# Antibody Fv variants against a Methanobrevibacter ASCH domain-containing protein

The surface covered by the binder, on an ASCH domain-containing protein from Methanobrevibacter, consisted of helices and adjoining loops in which acidic side chains lay among aromatic and aliphatic ones. The binder was an antibody Fv of 233 residues. Every structure and every statement about binding came from prediction, not measurement.

Target sequence: MISLGFNNEFVNPVKEGVKTSTIRKHFNGKIGDKIAAYNADLFLPSFTNRSKSFGYIKITQILYIRFDEIDKEVARTEGYLHEDILKEDLYAIYDDELKDSTLLYYIQFEFIPLEQEDDTDESAE

Starting Fv sequence: VH: EVQLVESGGGLVQPGRSLRLSCAASGFTIKSYSMNWVRQAPGKGLEWVSGIWRYNGKASYADSVQGRFTISRDNGKNSLYLQMNSLRAEDTALYFCAKIPIERVSQVGMDVWGQGTMVTVSS VL: QSELTQPRSVSGSPGQSVTISCTGSSSVIGYLNFEHWYQQHPGKAPKLLISGDDNRPSGVPDRFSGSKSGNTASLTISGLQAEDEADYYCQSFDDPSGTKVFGTGTDVTVL

Predicted complex (target, then binder):
């Protein structure tokens, strides 16, 4: 039911445990939820690229942080080299809705691979 | 049409100051990360300074830190480079350049001006 | 001091392929960093050829391609043409300093 999209450059960092968090303006999941992870383009208003889930993420923590509280440690868990690069990308996604005081969900997770799925038998209607 | 036009270059003596301007048209300058890049005669490209779009904060190459100041005026849709305590080594063609916002990750500078020449000589 | 090293010059005949390397430390070329490539003809402003390691902007011919392996980024020009004679620069972000770094530049000659 709930799924999360990740830009293509973050698929491998998520799978490898380098990216262990995602920042979202809106989120309605809970700690302990197992959520399907998809390759997506977060800059487009609608996602039209249909692909299979590359795995699952299990939510381990949900924090509410201010945009100006994004620091080097948050950037590291997000799979970014630098917090300014992360903030530029968030600003590009959410545009003029981001102020220093804007609250964002800082969602921490661990990755669960697709080891048990049979890719040849599953098709969506 | 997206365009950048630099101005304000010229011949100056060492120790003096110049202010370069970069007028943007076809886009809103505050919506983009903006950069100054220079090229000494017969030499390669050197990044000089950049300004982040999300907060307007500046970063500088070590060679100009403390002497140069990047700024923008959103009302005039323009980028500036205030260059103080100029040295012979600052002699170069100065370009301004824009980074697009089409990608989540780091992207290159897609639009460049033609440059304005600064010559620092006695 | 962070540095991106390119060969000073590369040459090829029309129709051949040439590859330009860009080598740096892990702080400038690596898994979570991205390299960009620019072409510059004499007396002209640089033009973006490759963005984000391997993405070709609109209007750039498909004979230009980018790749990265370890601490080396590469620009390949397949089917070399006379107008490809120019200088080529790689560019990256330097994480410790929070700054941008250009490579030393490569002069491509078409024989």

Residues were numbered sequentially along each chain, not by an antibody numbering scheme. Each candidate was made from and compared with the template, meaning the best design up to that point.

## CDR-H3 and the surface around target D89

The first candidate combined heavy-chain R103Y and S105R with light-chain L32Y. Heavy-chain R103 had grazed target F43 and D89, heavy-chain S105 had made a backbone hydrogen bond to D89, and light-chain L32 had rested against target V18 and G79. This variant lost a great deal of predicted affinity and could not be placed reliably on the target. Three bulky replacements may have crowded the interface, but their effects could not be separated.

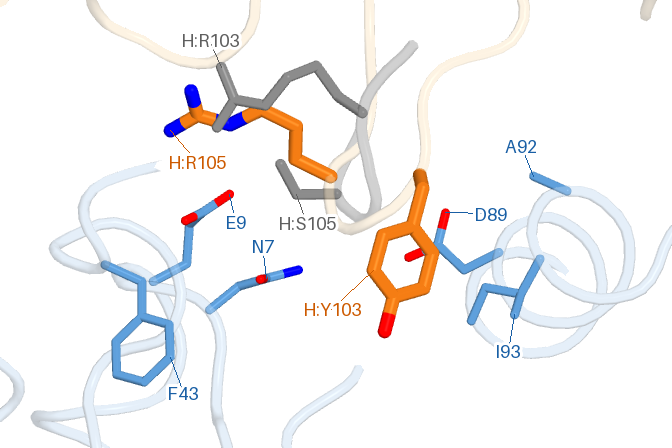
Heavy-chain S105R and R103Y, with old side chains in gray, new ones in orange, and target N7, E9, F43, D89, A92 and I93 in blue. Only one of the repeated predictions is pictured each time, with dashes for its possible hydrogen bonds; the discussion ignores those that don't recur across predictions.

Heavy-chain V104A shortened a side chain that lay against target F43 and D89. The predicted affinity about equalled that of the template, which was retained. The alanine touched target E88 and made a backbone hydrogen bond to D89, while heavy-chain S105 lost its own bond to D89 and heavy-chain R103 gained a salt bridge with target E9. These exchanges may have cancelled out.

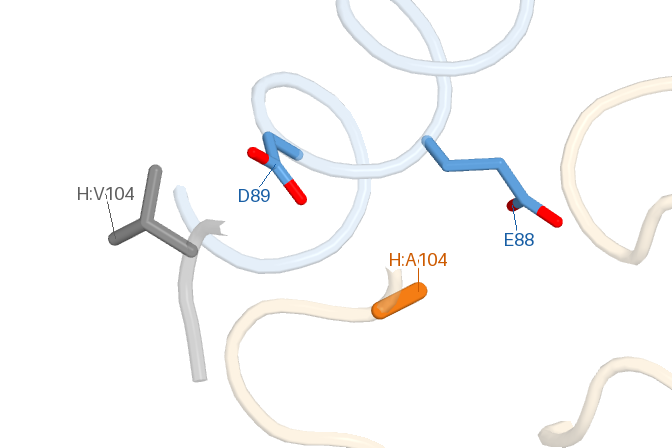
Heavy-chain V104A beside target E88 and D89, with the old binder laid onto the new pose.

## CDR-H2 and the helix bearing target E88

Heavy-chain W52H replaced a tryptophan that covered target D84, I85 and E88. Modelled binding dropped sharply, and no dependable arrangement of the complex emerged. The smaller, more polar histidine ring probably could not cover the helix as the indole had.

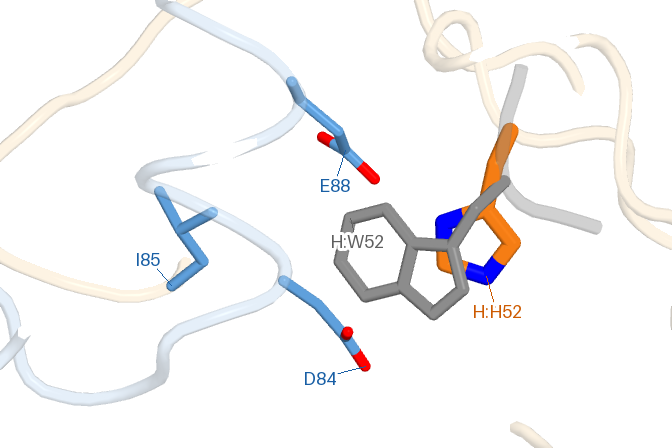
Heavy-chain W52H with target D84, I85 and E88.

Heavy-chain R53S removed an arginine that touched target Y91 and held target E88 through packing, hydrogen bonds and a salt bridge. Relative to the template, the change raised predicted affinity, and it was carried forward. Serine kept the backbone hydrogen bond to E88 and the contact with Y91, and its hydroxyl also bonded to E88. Elsewhere, heavy-chain K57 met target D84 and heavy-chain R103 engaged target N7 and E9, although heavy-chain S105 lost its bond to target D89. A compact polar residue may have let the loop sit better, outweighing the lost salt bridge.

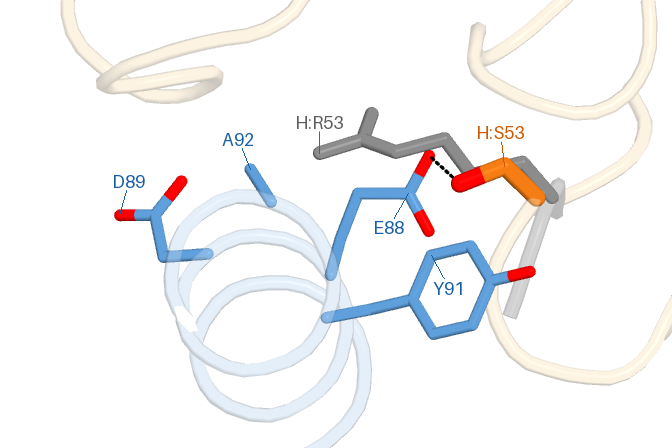
Heavy-chain R53S with target E88, D89, Y91 and A92.

## CDR-L1 beside target E9

Light-chain F34S replaced a phenylalanine that only brushed target E9 in the template. The substitution greatly reduced predicted affinity. Serine made no lasting target contact, and although light-chain Y31 gained packing against target E16, heavy-chain R103 left target N7 and both it and heavy-chain V104 lost backbone hydrogen bonds to target D89. These losses suggested that a sizeable side chain here helped position CDR-H3.

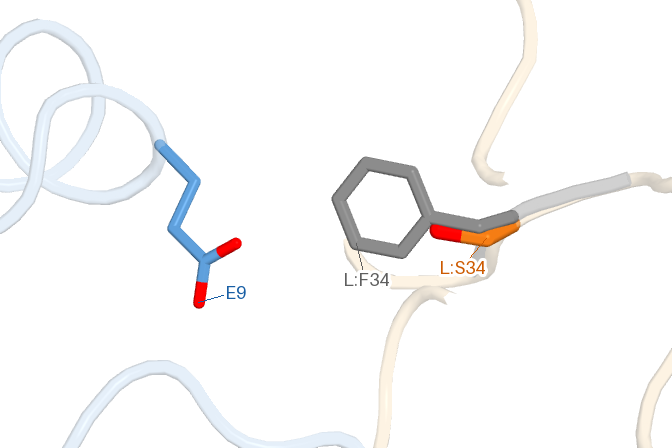
Light-chain F34S with target E9.

## CDR-H2 and its flank

Heavy-chain S53E replaced the serine that hydrogen-bonded to target E88 and touched target Y91. The variant lost much of its predicted affinity, and its position on the target was unresolved. Repulsion between the new carboxylate and E88 was a likely cause.

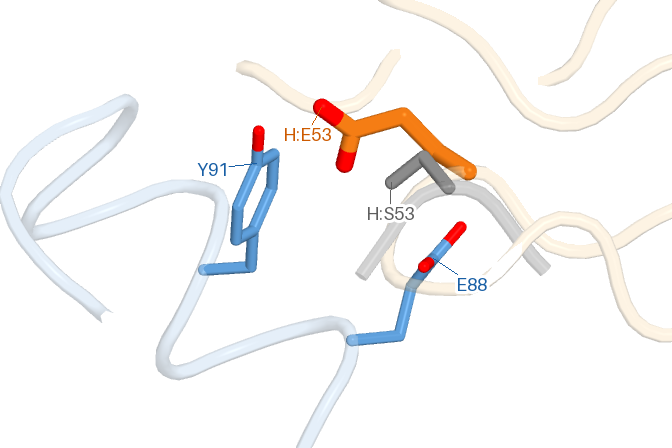
Heavy-chain S53E with target E88 and Y91.

Heavy-chain A58G removed a methyl group from a residue with no stable target contact. The predicted affinity exceeded that of the template, and this candidate took its place. Glycine made no stable contact either, and neighbouring heavy-chain K57 lost its packing and salt bridge with target D84. The contacts did not explain the gain, though extra backbone freedom may have relaxed the loop.

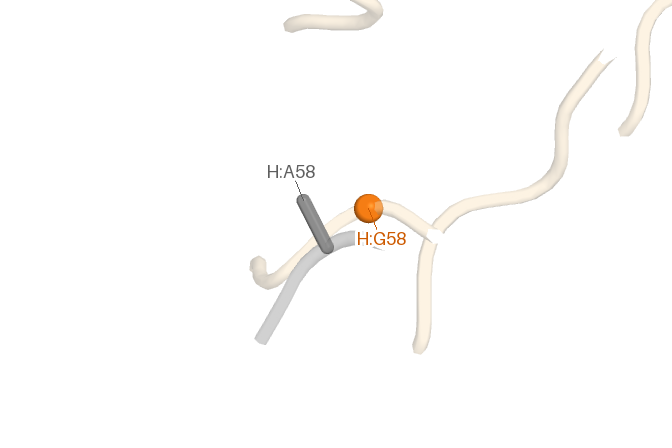
Heavy-chain A58G, with no target residue near enough to be drawn.

## The light-chain loops

Light-chain F34K, E35V and P96V were introduced together. Of the old residues, only F34 had a steady target contact, against E9. Computed binding rose, and all three changes entered the template. Lysine just reached target E9, and neither valine engaged the target. Heavy-chain R103 traded its salt bridge with E9 for a hydrogen bond to target N7, and light-chain L32 shifted from target V18 to L81. Adding a positive charge and removing a negative one may have suited the acidic surface, but no single change could be credited.

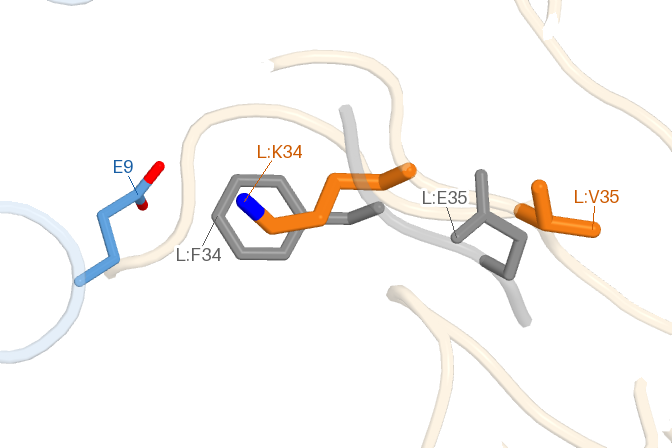
Light-chain F34K and E35V with target E9.

## Heavy-chain loops along target D84 to Y91

Heavy-chain Y54M replaced a tyrosine that nestled among target F67, D84, K87, E88 and Y91, hydrogen-bonding to D84 through its side chain and to E88 through its backbone. With the template as the baseline, the change lowered predicted affinity steeply. Methionine touched the same residues and kept the backbone bond but lost the bond to D84, and heavy-chain S105 came off target Y80. The site apparently depended on the hydroxyl, the flat ring or both.

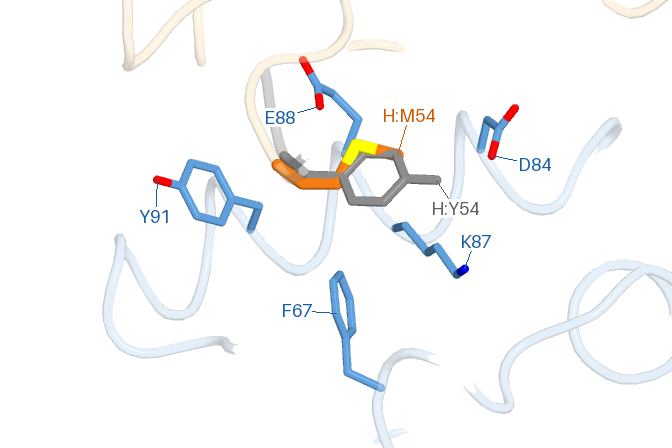
Heavy-chain Y54M with target F67, D84, K87, E88 and Y91.

Heavy-chain Y54K put a flexible, charged residue in place of the same tyrosine. This substitution strongly reduced expected affinity. Lysine retained only the contacts with target E88 and Y91. Heavy-chain K30 lost its bonds to target Y91 and D96, and heavy-chain S53 also left Y91. New contacts from heavy-chain K57 to target D84 and from heavy-chain V104 to target E9 evidently did not compensate, suggesting that positive charge could not stand in for the tyrosine's fit.

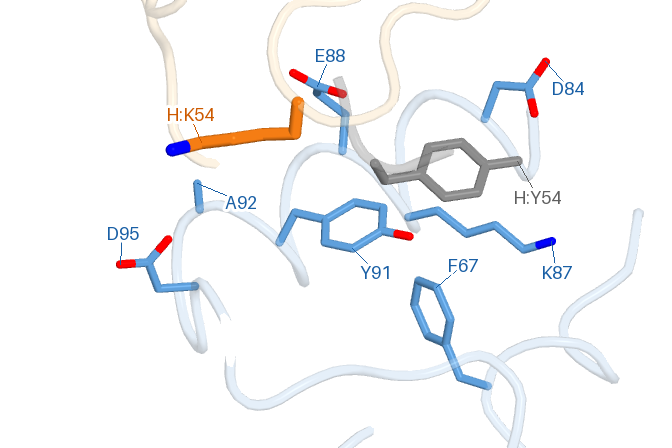
Heavy-chain Y54K with target F67, D84, K87, E88, Y91, A92 and D95.

Heavy-chain S53N modestly enlarged the residue that touched target Y91 and made a backbone hydrogen bond to target E88. The variant roughly kept its predicted affinity, and the template retained serine. Asparagine preserved both contacts. Heavy-chain R103 gained a backbone hydrogen bond to target N7, while heavy-chain K30 and I101 lost contacts with target Y91 and A92, respectively. The position seemed to accept either small, neutral polar residue.

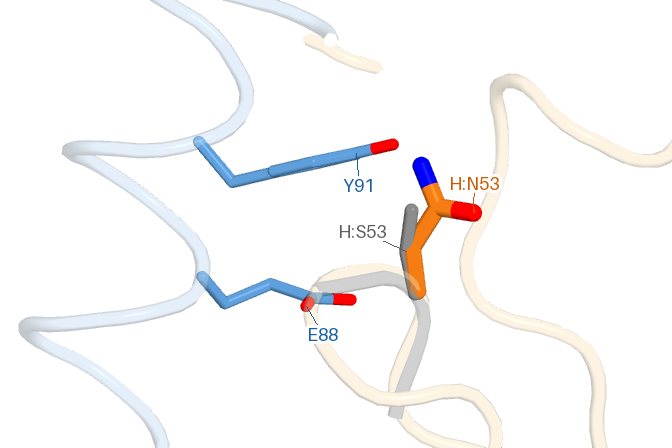
Heavy-chain S53N with target E88 and Y91.

Heavy-chain S33Y placed an aromatic ring in CDR-H1, where serine had lightly touched target E88. The predicted affinity trailed far behind that of the template, and the complex could not be modelled with confidence. There was probably too little room for tyrosine beside the helix.

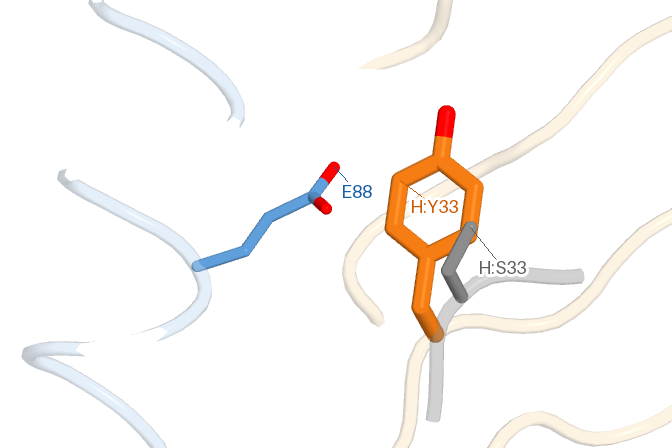
Heavy-chain S33Y with target E88.

Heavy-chain S53R returned arginine to the position where serine met target E88 and Y91. Binding dropped in the model. Arginine kept both contacts and reached target A92, but formed no salt bridge with E88. Heavy-chain K30 lost its hydrogen bond to Y91 and its salt bridge with target D96, so the long cationic side chain may have displaced this lysine.

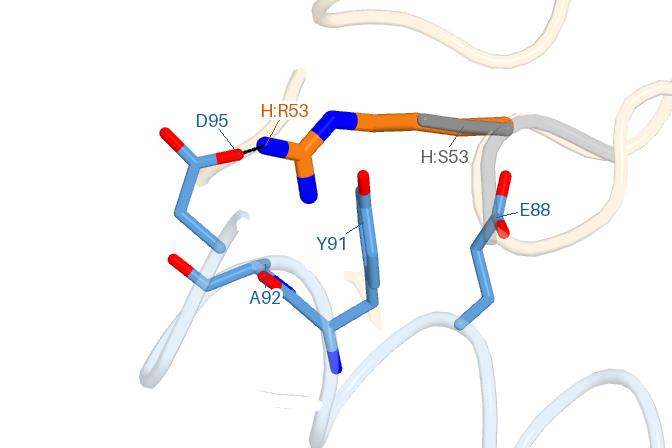
Heavy-chain S53R with target E88, Y91, A92 and D95.

## Contacts across both chains

Heavy-chain S33N was combined with light-chain L32W and G98Y. The serine had skimmed target E88, the leucine had lain on target G79 and L81, and the glycine had been in marginal contact with target H82. Against the template, the set lowered predicted affinity. Asparagine still only skimmed E88, tryptophan spread over target V18, R76, G79, Y80 and L81, and tyrosine met target H82 and hydrogen-bonded to target D84. Salt bridges formed with target E9 and K72, but heavy-chain R103 lost its bond to target N7, and light-chain N33 and F93 came off L81 and H82, respectively. The larger residues may have displaced better contacts than they added.

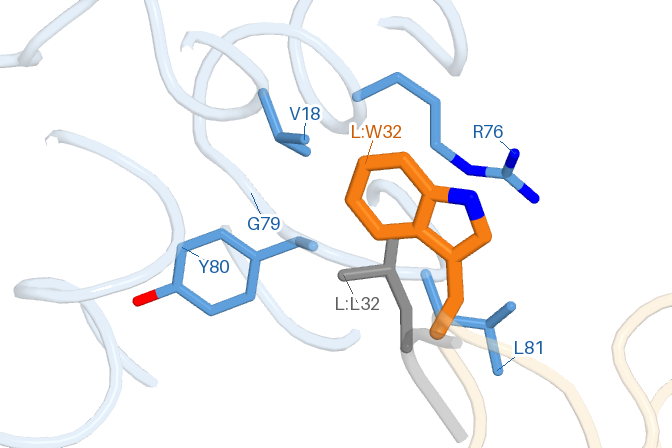
Light-chain L32W with target V18, R76, G79, Y80 and L81.

Heavy-chain S53R was next joined by light-chain K34F and N55K. The serine had contacted target E88 and Y91, the lysine had grazed target E9, and the asparagine had no consistent target partner. The substitutions reduced predicted affinity. Arginine lay against target E88, Y91 and A92 and added a hydrogen bond to the E88 backbone, while neither light-chain position gained a contact. Heavy-chain K30 again lost its bonds to target Y91 and D96, and heavy-chain R103 lost its bond to target N7. The resemblance to S53R alone suggested that arginine contributed, leaving the light-chain effects uncertain.

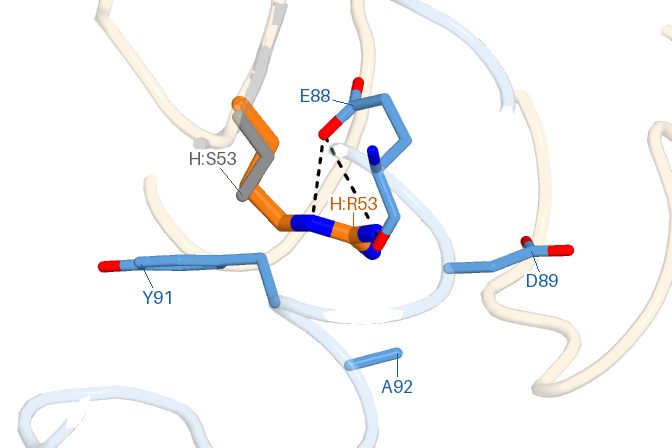
Heavy-chain S53R with target E88, D89, Y91 and A92.

Heavy-chain W52R and V104S were combined with light-chain F93N. The tryptophan had covered target D84, I85 and E88, the valine had brushed target E9 and D89, and the phenylalanine had pressed against target L81, H82 and I85. The variant suffered a large loss of predicted affinity and yielded no trustworthy bound structure. Removing both aromatic rings around I85 was a plausible cause, consistent with heavy-chain W52H, although the three changes were not separated.

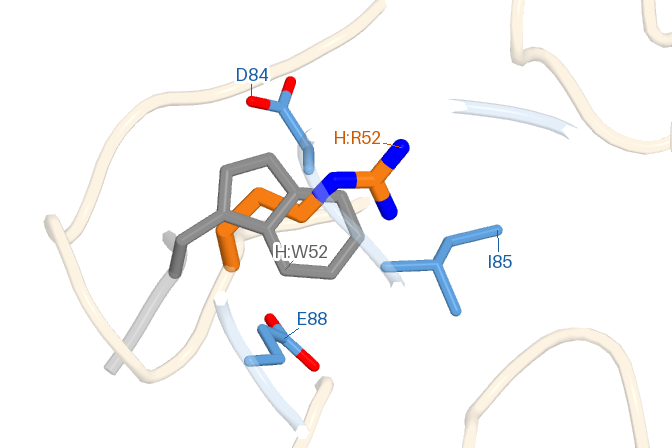
Heavy-chain W52R with target D84, I85 and E88.

## The interface as a whole

The best design carried heavy-chain R53S and A58G with light-chain F34K, E35V and P96V. It was predicted to bind far better than the starting Fv, and its interface was modelled with confidence.

Best Fv sequence: VH: EVQLVESGGGLVQPGRSLRLSCAASGFTIKSYSMNWVRQAPGKGLEWVSGIWSYNGKGSYADSVQGRFTISRDNGKNSLYLQMNSLRAEDTALYFCAKIPIERVSQVGMDVWGQGTMVTVSS VL: QSELTQPRSVSGSPGQSVTISCTGSSSVIGYLNKVHWYQQHPGKAPKLLISGDDNRPSGVPDRFSGSKSGNTASLTISGLQAEDEADYYCQSFDDVSGTKVFGTGTDVTVL

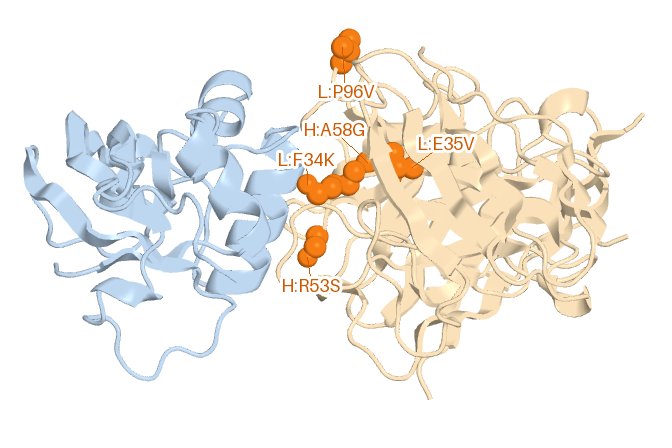
The whole final complex, with the target in pale blue, the binder in pale orange and side chains that differ from the start as orange spheres.

The predictions favored an interface built on CDR-H2 against the target helix from D84 to Y91. On the heavy chain, this meant the broad ring of W52, a small neutral serine or asparagine at 53, and the ring and hydroxyl of Y54. Around that core, heavy-chain K30 and R103 paired with target D96 and D41, and heavy-chain S105 hydrogen-bonded to target E9. Heavy-chain Q106 and light-chain L32, N33, F93 and D95 gathered around target L81. Glycine was preferred to alanine at heavy-chain 58, while light-chain K34, V35 and V96 were supported only as a set.

The predictions disfavored histidine at heavy-chain 52, arginine or glutamate at 53, methionine or lysine at 54, and tyrosine at 33, as well as shrinking light-chain 34 to serine. Despite the acidic surface, neither added positive charge nor wider contact reliably helped. The favored binder kept its aromatic anchors and placed small polar side chains next to target E88.